The target was the tail assembly chaperone E/41/14-like protein from Enterobacterales, or possibly one domain of it.

Target sequence: MSEQNENIVILEEPIKRGDTLITQIEIIKPNAGHLRGIGLAALANADVDALTVILPRITVPNLTTQDCKSLHLPDLIAMAGKVIGFLSPKSEQ

Starting binder sequence: SPPSTEEITEAVLRAFREFLKKSDDPGFAVNVFFNLLRNFLREGYLSAEQVREVEAEILRIAEERQ

Structure prediction before any mutation:
Amino acid sequence: MSEQNENIVILEEPIKRGDTLITQIEIIKPNAGHLRGIGLAALANADVDALTVILPRITVPNLTTQDCKSLHLPDLIAMAGKVIGFLSPKSEQ
Amino acid sequence: SPPSTEEITEAVLRAFREFLKKSDDPGFAVNVFFNLLRNFLREGYLSAEQVREVEAEILRIAEERQ
Repeated sequence: MSEQNENIVILEEPIKRGDTLITQIEIIKPNAGHLRGIGLAALANADVDALTVILPRITVPNLTTQDCKSLHLPDLIAMAGKVIGFLSPKSEQ
Repeated sequence: SPPSTEEITEAVLRAFREFLKKSDDPGFAVNVFFNLLRNFLREGYLSAEQVREVEAEILRIAEERQ
């Protein structure tokens, strides 16, 4: 498939995990379980601490907390946009 | 190495455009991304000048939507 999925982030700086190189991350739509213990206002405001908590729960492959803390900032921004998009009113197409 | 202002700007604007496609309220979209930038300022990832520059570009894109 040549087009990027709306919920996929292509990492500008791939994450090395042992012998594996993670080059893209899918962000899945959060459910109530994923949001447990997270302040929704903080997440809606792109609070970095809140993002670091939610991303390990909703990324495929799952990021670790350390991966999130070490993310290249442009990649974190792209992921934040996806997460906030799931929390916001649906746009018209 | 730390990303340049240009790299950050490109990432924010790309995310903002994608968000704007899903939203029918440009003012809401602007507010969301201004809050993101202010959080990054608070965390020390961006200077106040960098935030102002990116905010200006966000407003320009939102205006083009009209």

All structures and binding outcomes here were predicted from models of the target–binder complex, not measured.

## Mutant 1: position 35

Asn35→Gly, in the binder's second helix, left predicted binding essentially unchanged. Asn35 had hydrogen-bonded to target Asn45 and rested against it, whereas glycine only grazed it. That bond was apparently worth little, perhaps because water can satisfy an amide about as well as another amide can. The starting sequence remained the working design.

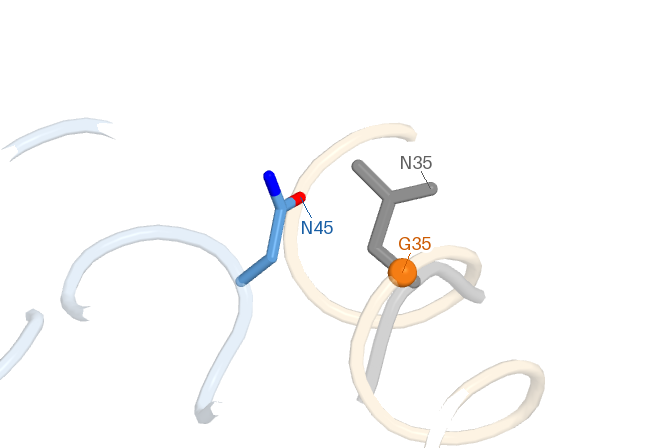
Binder Asn35→Gly beside target Asn45, with the old side chain in gray, the new residue in orange and the target in blue. Only one of the repeated predictions is pictured each time, with dashes for its possible hydrogen bonds; the discussion ignores those that don't recur across predictions.

## Mutant 2: positions 14, 40 and 43

Arg14→Thr, Phe40→Lys and Glu43→Met together made a far poorer predicted binder and were dropped. The mutant could not be placed reliably on the target, so only the old contacts offered clues. Arg14, in the first helix, had formed a salt bridge with target Glu12. Phe40, in the second, had covered target Val48, Leu73, Leu76 and Ile77. Putting a charged lysine against that hydrophobic patch was a likely liability, though its effect was not isolated.

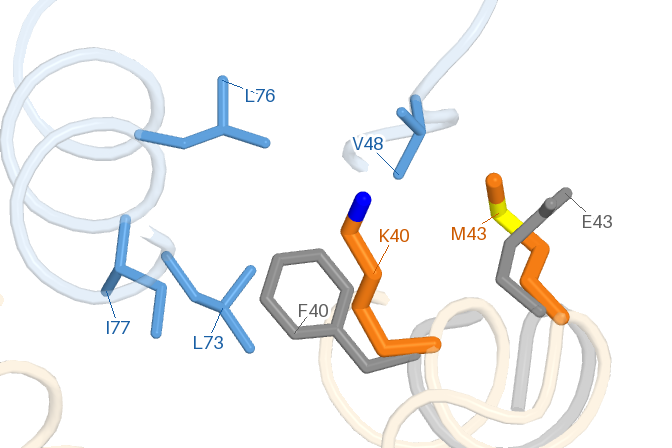
Phe40→Lys and Glu43→Met, laid onto the earlier design's pose, with target Val48, Leu73, Leu76 and Ile77.

## Mutant 3: positions 18 and 23

With Glu18→Asp and Ser23→Thr, the modelled interface improved, and both replacements entered the working design. Neither old residue had kept a consistent contact with the target. Asp18, in the first helix, now formed a salt bridge with target Lys82, while Thr23, in the following loop, brushed target Ser91. The new charge pair was the more obvious explanation, but either replacement could have contributed.

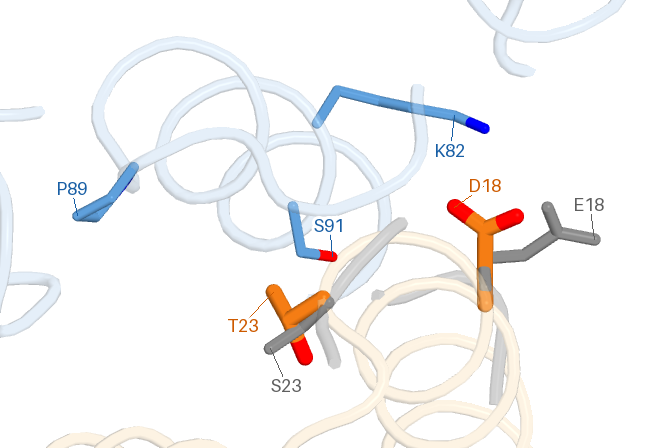
Ser23→Thr and Glu18→Asp with target Lys82, Pro89 and Ser91.

## Mutant 4: position 7

Glu7→Phe, in the first helix, scored far below the working design and was discarded. Glu7 had lain near target Glu12, so removing its charge might have relieved a repulsion, yet no dependable binding arrangement emerged. The contacts did not explain this loss.

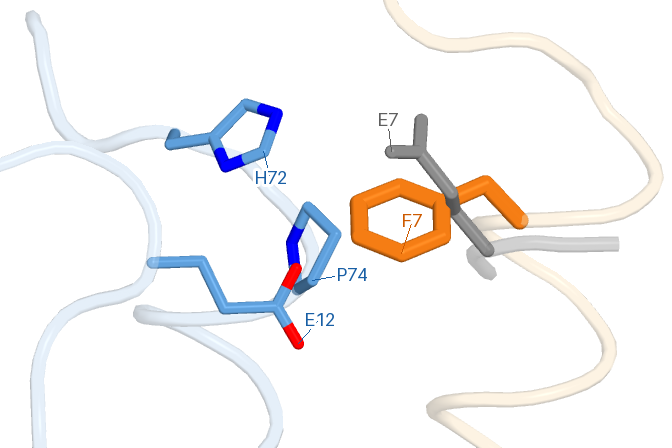
Glu7→Phe with target Glu12, His72 and Pro74.

## Mutant 5: positions 11 and 40

Ala11→Ser with Phe40→Leu was predicted to impair binding, and neither was kept. In the first helix, Ala11 had nestled against target Pro74 and Ile77. Serine stayed on Pro74 and hydrogen-bonded to its backbone, but lost Ile77. Leu40 still reached target Leu73 and Ile77, though no longer Val48 or Leu76. Both replacements thinned the hydrophobic contact, and the added bond apparently did not compensate.

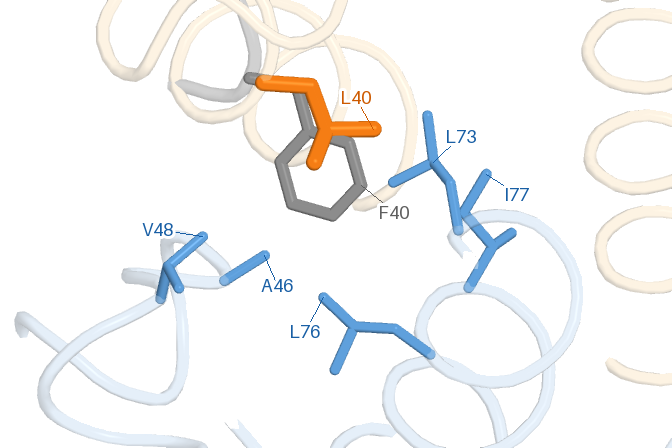
Phe40→Leu with target Ala46, Val48, Leu73, Leu76 and Ile77.

## Mutant 6: positions 28 and 35

After Phe28→Gln and Asn35→Lys, both in the second helix, predicted affinity was lower, so the working design stood. Phe28 had leaned on target Ser88, whereas glutamine found no lasting partner. Lys35 touched target Asn45 without the former hydrogen bond. Since mutant 1 had lost that bond harmlessly, the missing aromatic ring or the added positive charge seemed the likelier cause.

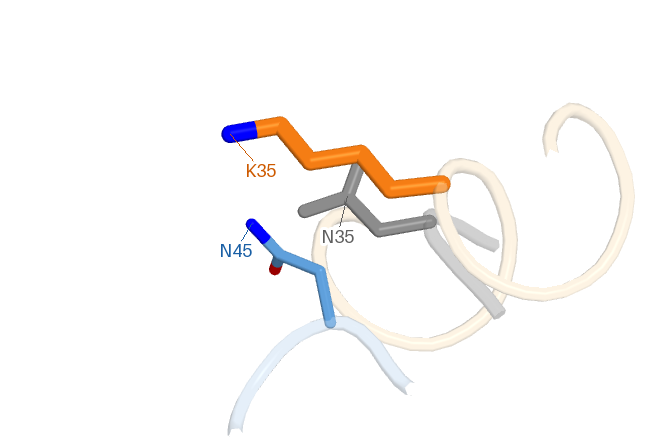
Asn35→Lys beside target Asn45.

## Mutant 7: positions 36, 40 and 42

Leu36→Phe, Phe40→Gln and Arg42→Glu, all in the second helix, sharply lowered predicted affinity and were rejected. No trustworthy placement of the binder remained. Leu36 had sat against target Ala46, Phe40 on the hydrophobic patch, and Arg42 in a salt bridge with target Asp47. Crowding at position 36, a polar amide at 40 and charge reversal at 42 were all plausible causes that could not be separated.

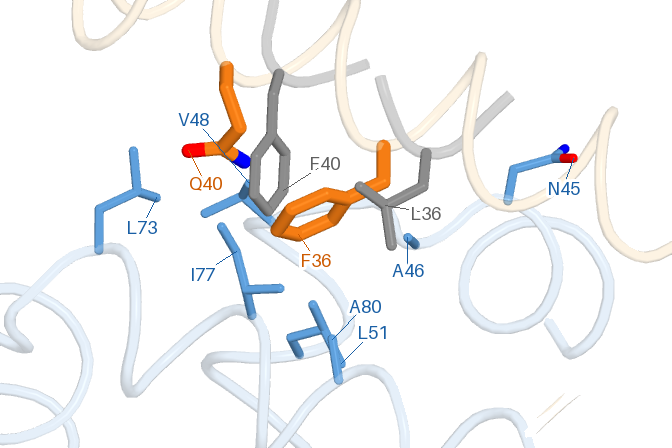
Leu36→Phe and Phe40→Gln with target residues including Ala46, Val48, Leu73 and Ile77.

## Mutant 8: position 3

Pro3→Ala gave a better predicted binder, which became the working design. In the N-terminal loop, proline had contacted target His72 and Pro74, and alanine retained only Pro74. However, binder Ser1 gained hydrogen bonds to target Glu13 and, through its own backbone, to target His72. Binder Glu43 also settled against target Val48. Proline's ring restricts the backbone, so removing it may have let the terminus reach new partners.

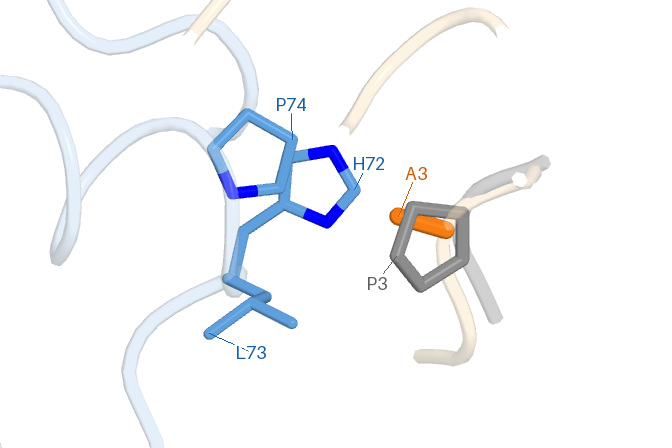
Pro3→Ala with target His72, Leu73 and Pro74.

## Mutant 9: positions 22 and 35

When Lys22→Arg was combined with Asn35→Gly, the modelled interface deteriorated, and the pair was set aside. Lys22, at the end of the first helix, had only skimmed target Gly85 and Ser91. Arginine lay against Gly85 and hydrogen-bonded to target Asn7, while Gly35 again gave up the bond to target Asn45. Binder Asp18 paired anew with target Lys82, but binder Phe40 lost target Val48, Leu73 and Leu76. These mixed changes pointed to no clear cause.

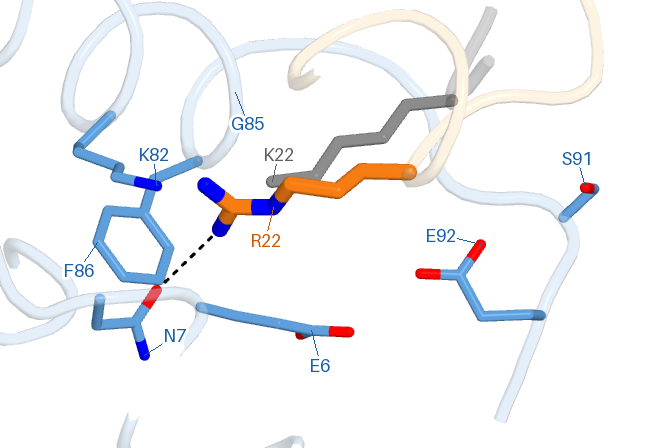
Lys22→Arg with target residues including Glu6, Asn7, Lys82, Gly85 and Ser91.

## Mutant 10: positions 11, 19, 45 and 46

The mutant carrying Ala11→Ser, Phe19→Met, Tyr45→Glu and Leu46→Met scored below the working design and went no further. Ser11 bonded to the backbone of target Pro74, this time keeping Ile77. In the first helix, Phe19 had spanned target Ile84, Gly85 and Ser88, whereas methionine met Gly81 and Ile84.

In the loop after the second helix, Tyr45 had covered target Val48, Leu73 and Leu76. Glutamate scarcely reached Leu73, and Met46 lost leucine's faint contact with the same residue. Trading a ring for a charge beside hydrophobic side chains was a reasonable suspect, though unproven.

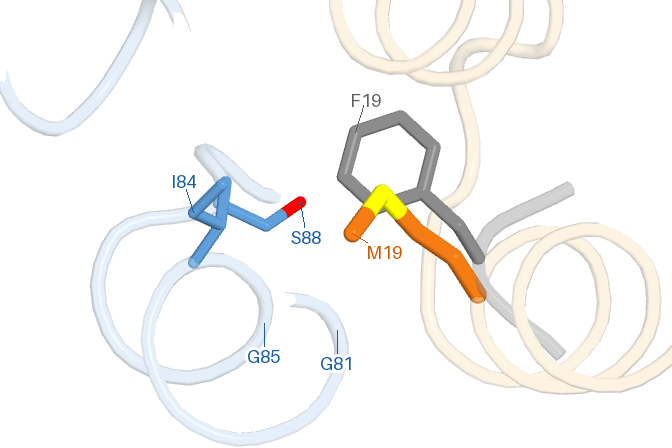
Phe19→Met with target Gly81, Ile84, Gly85 and Ser88.

## Mutant 11: position 3

Ala3→Gln was predicted to impair binding severely, so alanine stayed. Glutamine contacted target His72 and Leu73 in place of Pro74. Binder Ser1 lost its backbone bond to target His72, and binder Phe40 and Tyr45 lost target Leu76 and Val48, respectively. Together with mutant 8, this suggested that position 3 suited a small residue that left the terminus free to settle.

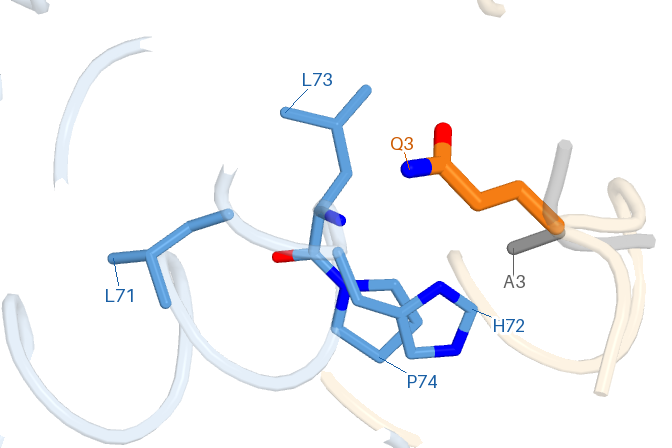
Ala3→Gln with target Leu71, His72, Leu73 and Pro74.

## Mutant 12: positions 8, 19, 22 and 25

Ile8→Thr, Phe19→Val, Lys22→Arg and Asp25→Ser raised predicted affinity, and all joined the working design. Thr8, in the first helix, preserved isoleucine's contact with target Leu73. Val19 kept target Ile84 and exchanged Gly85 and Ser88 for Gly81. Where lysine had made only glancing contacts, Arg22 hydrogen-bonded to target Asn7 and the backbone of target Glu6, despite lying near the target's positive Lys82. In the loop, Ser25 met target Pro89, whereas aspartate had lacked a stable partner.

The salt bridge from binder Asp18 to target Lys82 returned, and binder Phe40 lost the same contacts as in mutant 9. Those changes and Arg22 thus appeared in both a poorer and a better predicted binder, suggesting that the accompanying replacements made the difference.

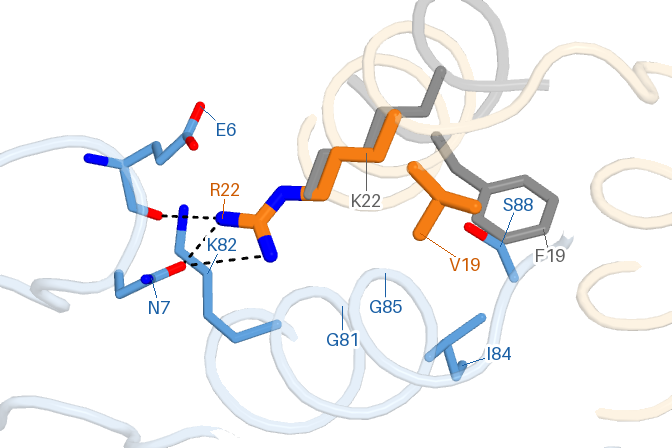
Lys22→Arg and Phe19→Val with target residues including Glu6, Asn7, Gly81, Lys82 and Ile84.

## Mutant 13: position 24

With Asp24→Val, the modelled interface deteriorated greatly, and aspartate was retained. This loop residue had rested on target Lys90 and Ser91, but valine only grazed Pro89 and Lys90. The binder shifted, bringing its Val12 and Ala15 onto target Leu73 and Pro74 in place of its Thr8 and Ala11. A short acidic side chain probably suited this polar, lysine-bearing stretch better than a branched hydrophobic one.

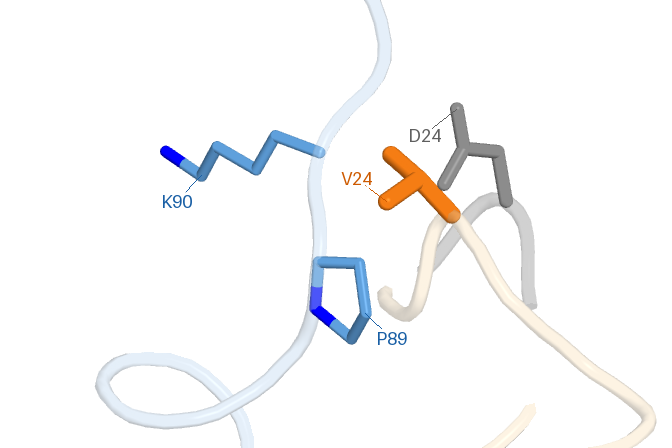
Asp24→Val with target Pro89 and Lys90, the old binder laid onto the new pose.

## Mutant 14: positions 32, 35 and 45

Val32→Ser, Asn35→Gly and Tyr45→His were predicted to improve binding and were carried into the working design. In the second helix, Val32 had touched target Ala44 and Ile84. Serine kept Ile84 and hydrogen-bonded to the Ala44 backbone. Gly35 surrendered its bond to target Asn45, but neighbouring binder Leu36 gained a backbone-to-backbone bond with that residue. His45 preserved tyrosine's contact with target Leu73, while binder Asp18 lost its salt bridge.

Smaller side chains may have let the helix approach the target's backbone. Glycine alone had made no difference in mutant 1, so the credit belonged to the combination.

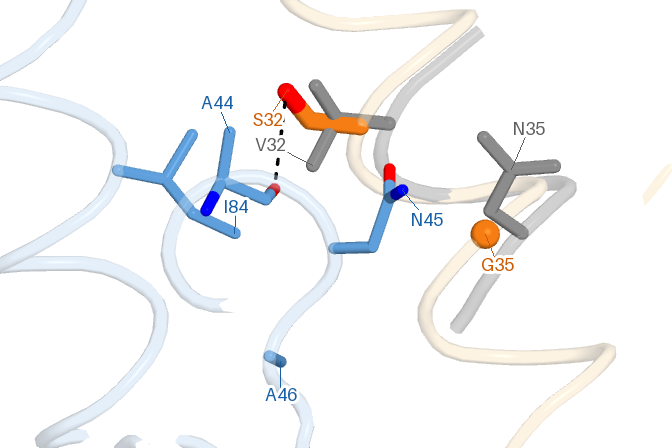
Val32→Ser and Asn35→Gly with target Ala44, Asn45, Ala46 and Ile84.

## Mutant 15: positions 19, 22, 24 and 33

Val19→Gln, Arg22→Asn, Asp24→Glu and Phe33→Leu produced a much poorer predicted binder, and none was adopted. Gln19 held target Gly81 but lost Ile84 and Gly85. The other new residues made no persistent contact, forfeiting Arg22's salt bridge to target Glu6 and bond to Asn7, Asp24's bond to the backbone of target Ser91, and Phe33's contact from the second helix to target Ile84. The binder moved, and its Ser1 lost its hydrogen bonds. Removing several neighbouring anchors at once probably unseated it.

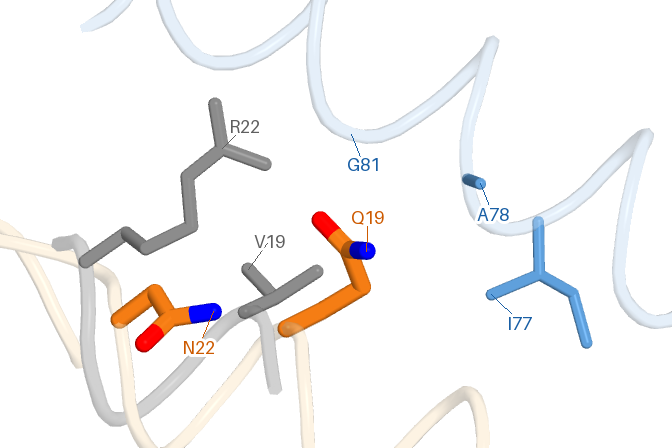
Val19→Gln and Arg22→Asn with target Ile77, Ala78 and Gly81, the old binder laid onto the new pose.

## Mutant 16: positions 3, 11 and 15

Ala3→Tyr, Ala11→Met and Ala15→Thr scored below the working design and were left out. Tyr3 kept target Pro74 and added a hydrogen bond to His72. Met11 retained target Pro74 and Ile77, and Thr15, in the first helix, pressed on Ile77, which alanine had only brushed. Binder Ser1, however, lost its bonds to target Glu13 and His72. As in mutant 11, bulk at position 3 may have displaced the terminus, although here it was not tested alone.

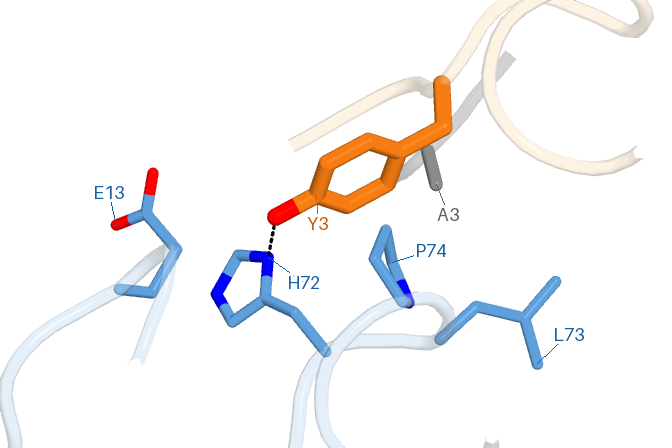
Ala3→Tyr with target Glu13, His72, Leu73 and Pro74.

## The resulting design

Mutant 14 was the best design overall, with a confidently modelled interface and far higher predicted affinity than the start. It carried Pro3→Ala, Ile8→Thr, Glu18→Asp, Phe19→Val, Lys22→Arg, Ser23→Thr, Asp25→Ser, Val32→Ser, Asn35→Gly and Tyr45→His.

Final binder sequence: SPASTEETTEAVLRAFRDVLKRTDSPGFAVNSFFGLLRNFLREGHLSAEQVREVEAEILRIAEERQ

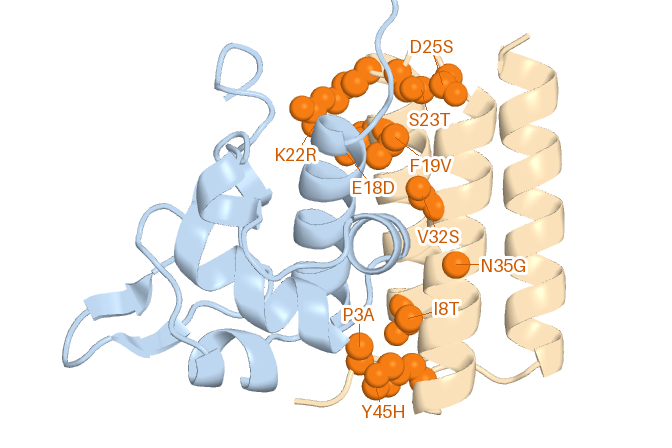
The whole final complex, with the target in pale blue, the binder in pale orange and side chains that differ from the start as orange spheres.

## What this target wanted from a binder

The predictions favored nonpolar cover over the target's Leu73, Pro74, Ile77 and Ile84. Binder Ala11, Val12, Val19, Phe33 and Phe40 supplied it, helped by a ring at position 45, while binder Phe28 lay along target Leu87 to Pro89. Every mutant that replaced Phe40 fared worse, though each also carried other replacements.

Around this core, the models favored small residues and polar links, often to the target's backbone. Binder Ala3 accompanied the bonds from Ser1 to target Glu13 and His72. With serine at 32 and glycine at 35, binder Ser32, Leu36 and Asn39 bonded to the backbone at target Ala44 and Asn45. The binder's short polar Thr23, Asp24 and Ser25 met the target loop from Ser88 to Ser91. Binder Arg22 reached target Glu6 and Asn7, although it did not guarantee a gain.

The clearest things to avoid, each predicted to be very damaging alone, were glutamine at binder position 3, phenylalanine at 7 and valine at 24. The combined mutants argued more tentatively against bulk at 3, polar or charged side chains at 19, 28 and 40, and an acidic one at 45.